A nanobody against a Flectobacillus gliding motility-associated protein

The binder covers a largely hydrophobic surface on the gliding motility-associated C-terminal domain-containing protein of Flectobacillus, where strands, a short helix and several loops come together. Polar and acidic side chains line its edges. All structures and effects on binding described here are computed, and none has been tested experimentally.

The target sequence, possibly one domain of the protein: MNTFTPNEDGINDFWDLSDITTSFPNASVKLFNRWGNEVFNTNDYASNPFKGIIDDKEVKSSTYYYVIEIRKDWPTLTGYLTVIK

The starting nanobody: QVQLVESGGGSVQAGGSLRLSCAASGNTSSVYVYGWFRQGPGKEREGVASIRTSDGSTYYTDSVKGRFTISQDNAKNTIYLQMNSLKPEDTAMYFCAGIAPNPGTGRAFIFRVYWGRGTQVTVSS

Numbering runs sequentially along each chain and follows no antibody scheme. The binder's CDR3 lies across the target's helix and strands, while CDR1, CDR2 and part of the framework gather around the target loop bearing W74 and P75. Each variant makes a substitution in the incumbent, the best design up to that point, and is compared with it.

F111N brings a large predicted decline in affinity from the starting design. Binder F111, in CDR3, nestles among target L17, I20, Y66, I68 and L77, bridging the helix and the strands. With asparagine there, the complex cannot be modelled reliably, so no new contacts can be read. A small polar amide is presumably a poor filler for this greasy hollow. Phenylalanine stays.

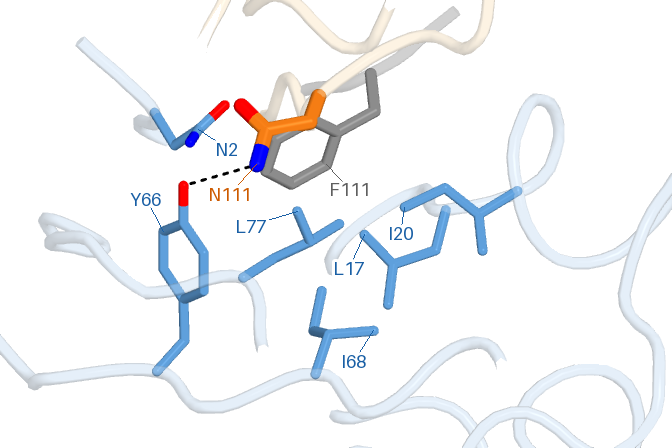
F111N near target L17, I20, Y66, I68 and L77, with the old side chain gray, the new one orange and target residues blue. These views use one predicted model apiece and draw its polar contacts as dashes; the description keeps to bonds found in a majority of the models.

The G106N variant, modelled with the target, seems no different as a binder. Neither residue at this CDR3 position keeps up a contact with the target, which may explain the tolerance. Binder F111 loses touch with target L17 at no evident cost. The incumbent stands.

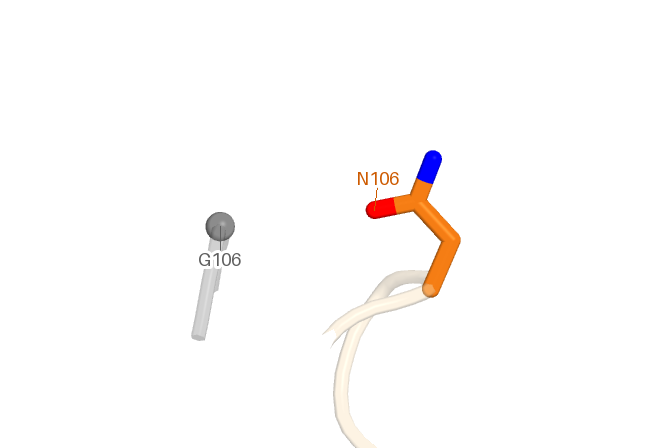
G106N with the old binder overlaid on the new pose and no target residue near enough to draw.

With A108D, the binder may well hold the target more tightly, according to the model. Alanine at this CDR3 position rests against target F4. Aspartate keeps that contact and adds hydrogen bonds to both the backbone and the side chain of target T5, a natural role for a short carboxylate beside a loop. Next door, binder F109 comes to lie against target W15 and Y66, while binder V33 leaves target W74 and binder F111 leaves target L17. The gain plausibly reflects better anchoring of this stretch of CDR3. This variant becomes the incumbent.

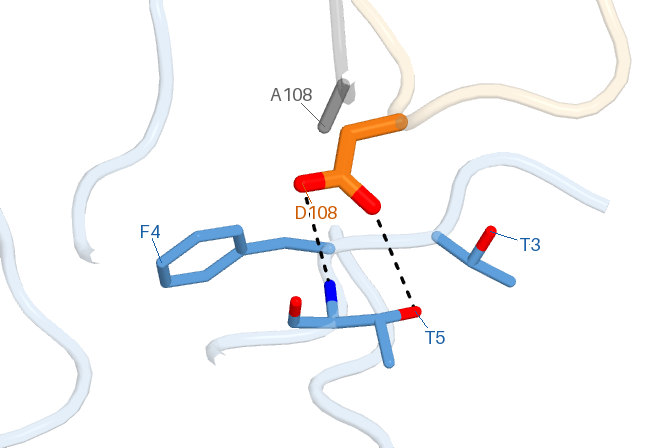
A108D beside target T3, F4 and T5.

S57T is predicted to leave complex formation about where it was. The CDR2 serine only grazes target P75, and threonine has no lasting contact at all. An extra methyl at the rim seems to have little to act on, and the substitution is not kept.

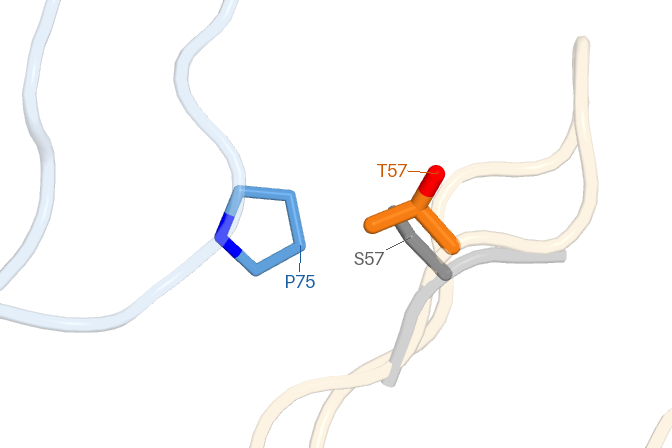
S57T near target P75.

Given V33I, the binder is expected to bind the target better. In the incumbent, this CDR1 valine merely brushes target L77. Isoleucine, longer by one carbon, sits against both L77 and W74 of the target and probably fills spare room between them. In CDR2, binder R52 gains a hydrogen bond to target T76 and binder S57 settles against target P75. V33I joins A108D in the incumbent.

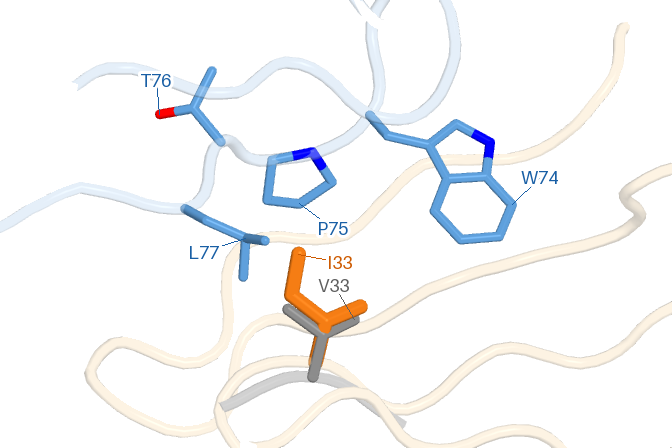
V33I among target W74, P75, T76 and L77.

For F109L, predicted affinity shows no real departure from the incumbent. Binder F109, in CDR3, touches target N2, W15 and Y66, and its main chain hydrogen-bonds to the backbone of target T3 and to target W15. Leucine preserves all of this and also reaches target L81, while binder F111 regains target L17. An aromatic ring thus appears dispensable if a hydrophobic side chain of similar size replaces it. With nothing clearly gained, F109 remains.

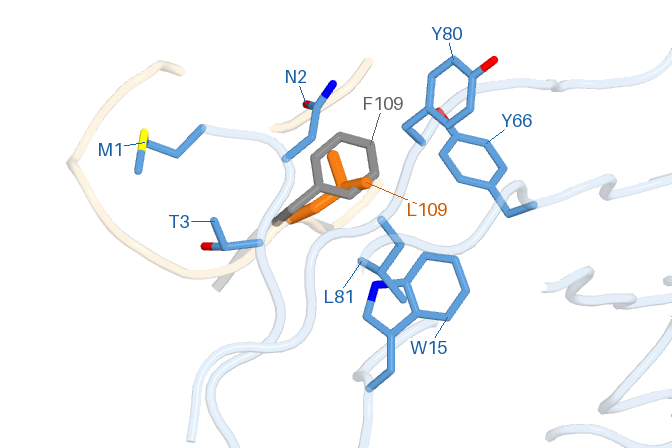
F109L with target N2, T3, W15, Y66 and L81.

Modelled in the complex, the F109W variant looks like a weaker binder. Tryptophan keeps the contacts with target W15 and Y66 and reaches target L81, but gives up target N2 and the backbone pairing with target T3. Binder D108 loses target F4 and the T5 backbone, its main chain bonding to target Y66 instead, and binder I110 comes off target D16. The larger ring seems to push the loop out of place, so it is set aside.

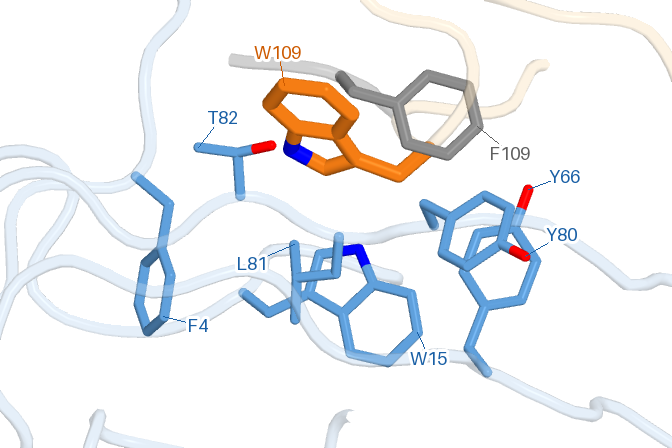
F109W near target F4, W15, Y66 and L81, with the old binder overlaid on the new pose.

With D108A, the binder is predicted to bind far less avidly. This restores the original alanine, now with I33 present. Contact with target F4 survives, but the hydrogen bonds to target T5 vanish. The backbone pairing with target T3 slips from binder residue 109 to 108, and binder F109 trades its main-chain bond to target W15 for one to target N2. The shift suggests that aspartate helps hold CDR3 in register, and it is retained.

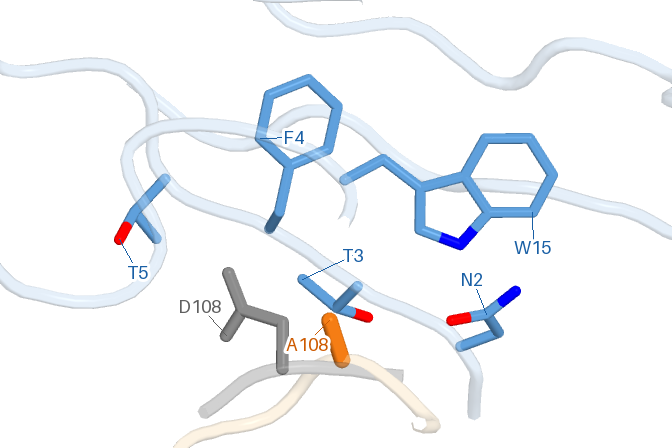
D108A beside target N2, T3, F4, T5 and W15.

V113E is computed to disfavor complex formation strongly. Binder V113, in CDR3, lies against target I20, S23 and F24, with its backbone hydrogen-bonded to target D19. The glutamate variant yields no trustworthy arrangement of the two proteins. A likely reason is that it forces a negative charge into a mostly nonpolar spot, close to the acidic D19. Valine stays.

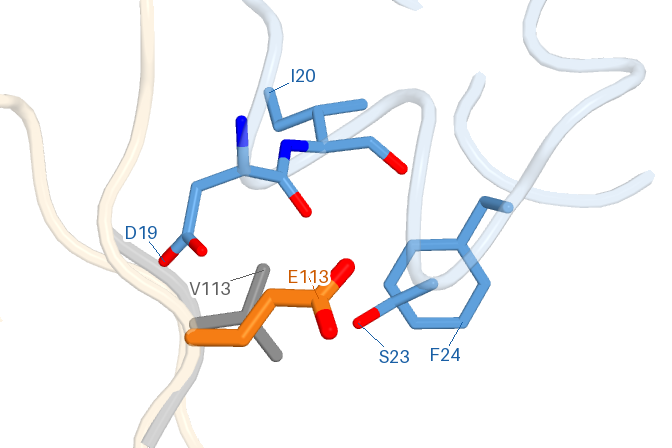
V113E overlaid on the earlier design's pose, near target D19, I20, S23 and F24.

If the binder is given D108Y, the expectation is poorer binding. Tyrosine abandons target F4 and the hydrogen bonds to target T5, leaning on target N12 instead. Binder R107 takes up contact and a hydrogen bond with T5, apparently without making up the loss. As with alanine, the position seems to miss a short side chain able to bond to that threonine. The incumbent is unchanged.

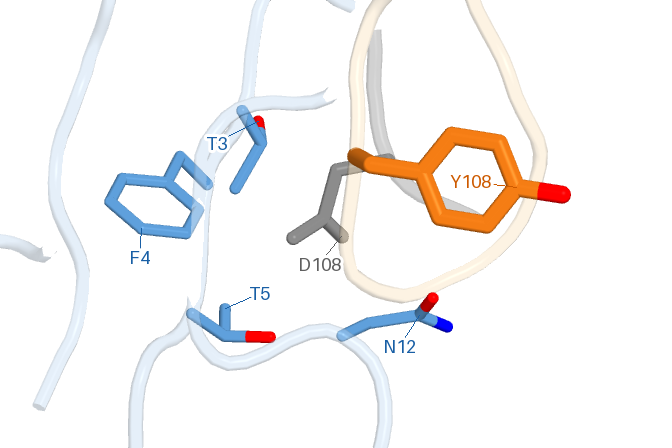
D108Y with target T3, F4, T5 and N12.

Y59V registers a decline in predicted affinity. The CDR2 tyrosine lies along target D73 and W74, and valine touches both as well as target P75. Nearby, however, binder R52 loses a hydrogen bond to target T76 and binder S57 leaves P75. The broad ring may seat this target loop better than a small branched side chain can, though the contacts at position 59 alone do not explain the drop. Tyrosine is kept.

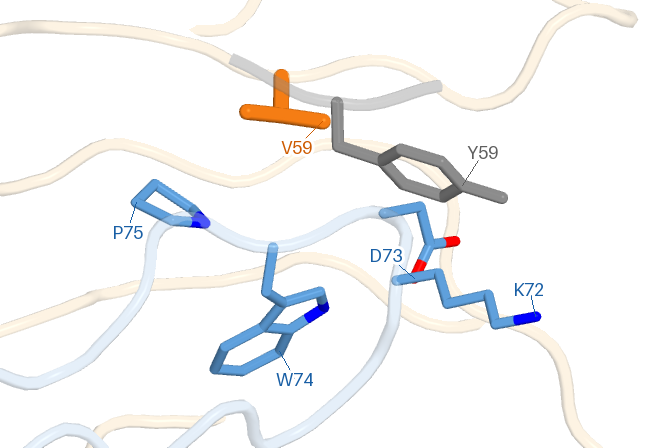
Y59V beside target K72, D73, W74 and P75.

The R52Y variant comes out of the modelling as an apparently weaker binder. Arginine, in CDR2, rests on target P75 and hydrogen-bonds to the backbone and side chain of target T76. Tyrosine keeps only the proline contact, and binder S57 draws away from that proline. A rigid phenol probably cannot reproduce the bonds of a flexible arm ending in a guanidinium group. R52 remains.

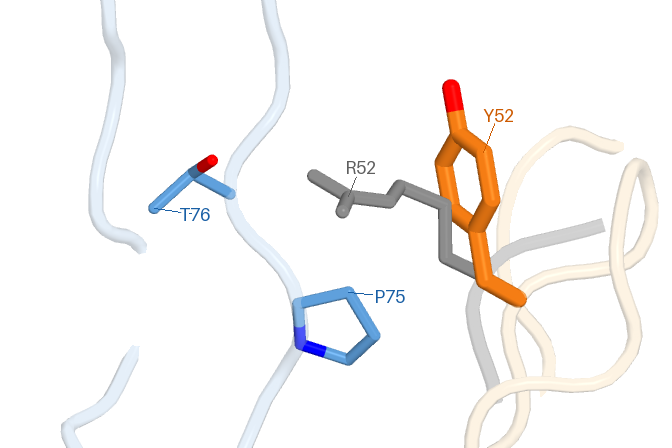
R52Y against target P75 and T76.

With S50W, the modelled binder may well grip the target less firmly. The small CDR2 serine sits against target W74. Tryptophan touches both W74 and P75 of the target, but binder I33 loses W74, binder framework residue F37 loses target R71, and binder R52 loses a bond to target T76. The added bulk appears to crowd the target loop away from its other partners. It is not carried forward.

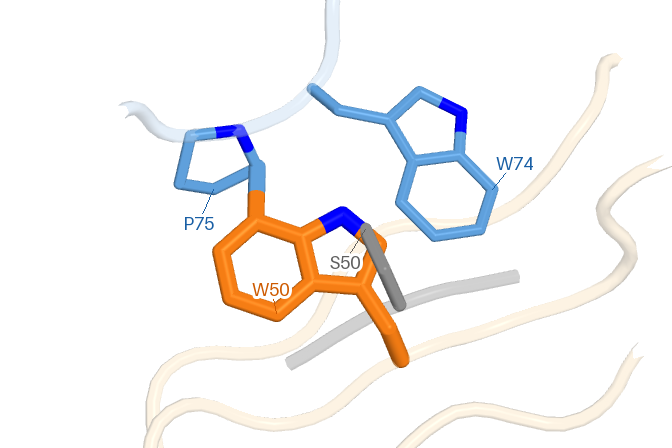
S50W against target W74 and P75.

P103R is predicted to favor complex formation. Neither proline nor arginine at this CDR3 position makes a persistent contact with the target, and the only change elsewhere is that binder I99 loses target F24. The contacts do not explain the gain. Altered loop flexibility or long-range attraction to acidic target residues is conceivable, but both are conjecture. P103R enters the incumbent alongside V33I and A108D.

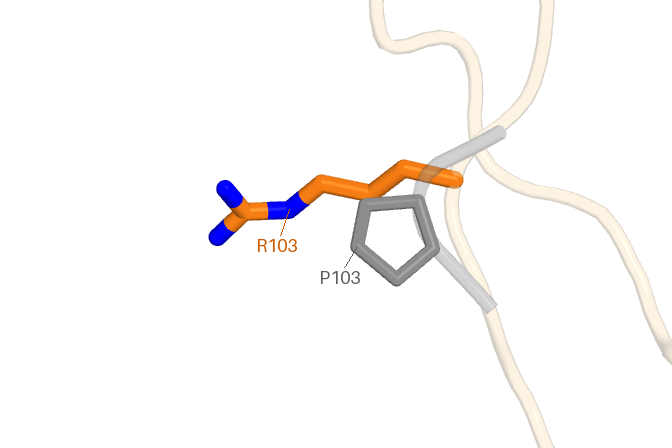
P103R, with no target residue near enough to draw.

Given G35S, the binder is expected to bind much worse. This CDR1 glycine lies just within reach of target W74. Serine contacts that tryptophan directly, and binder I33 loses its own contact with it. The glycine's value may be the space it leaves, with even a small polar side chain keeping the target's ring from seating fully. Glycine stays.

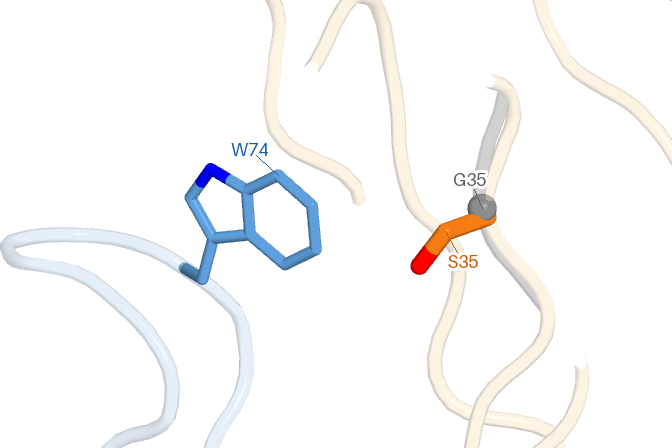
G35S beside target W74.

For F109T, predicted affinity falls far below that of the incumbent. Threonine gives up target N2, T3, W15 and Y66, and instead touches target D19 and hydrogen-bonds to the backbone of target D16, S18 and D19. In this rearranged loop, binder D108 loses target F4 and the T5 backbone and ends up near the like-charged target D16. Taken with the leucine and tryptophan variants, this suggests that the site needs enough nonpolar bulk to hold the loop, but not too much. The substitution is dropped.

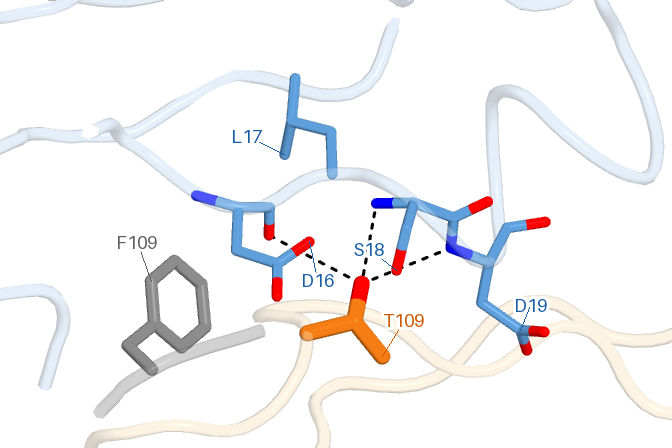
F109T near target D16, L17, S18 and D19, with the old binder overlaid on the new pose.

The best design overall is V33I+A108D+P103R. It is predicted to bind far better than the starting nanobody, and its interface is modelled with confidence.

Its sequence: QVQLVESGGGSVQAGGSLRLSCAASGNTSSVYIYGWFRQGPGKEREGVASIRTSDGSTYYTDSVKGRFTISQDNAKNTIYLQMNSLKPEDTAMYFCAGIAPNRGTGRDFIFRVYWGRGTQVTVSS

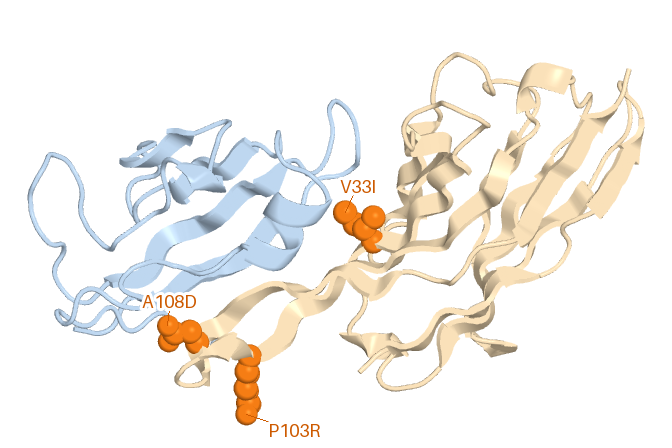
The whole final complex, with the target pale blue, the binder pale orange and side chains that differ from the start as orange spheres.

The predictions favor a binder whose CDR3 lays nonpolar side chains into the target's hydrophobic patches: phenylalanine at 111 among target I20, Y66, I68 and L77, valine at 113 against target I20 and F24, and phenylalanine or leucine at 109 against target W15 and Y66. Beside them, aspartate at 108 is preferred for bonding to target T5. The salt bridge from binder R112 to target D19 and the framework contacts of binder F37 and W115 with target F24 are present in both the starting and final models, but no variant probes them.

Around target W74 to L77, the models prefer isoleucine at binder position 33, room left by G35 and S50, arginine at 52 to bond with target T76, and tyrosine at 59. Arginine at 103 is favored for reasons that remain unclear, while the changes tried at 57 and 106 matter little. The predictions argue against polar or charged replacements at 109, 111 and 113, alanine or tyrosine at 108, tryptophan at 109, and added bulk at 35 or 50, where a new contact comes at the expense of existing ones.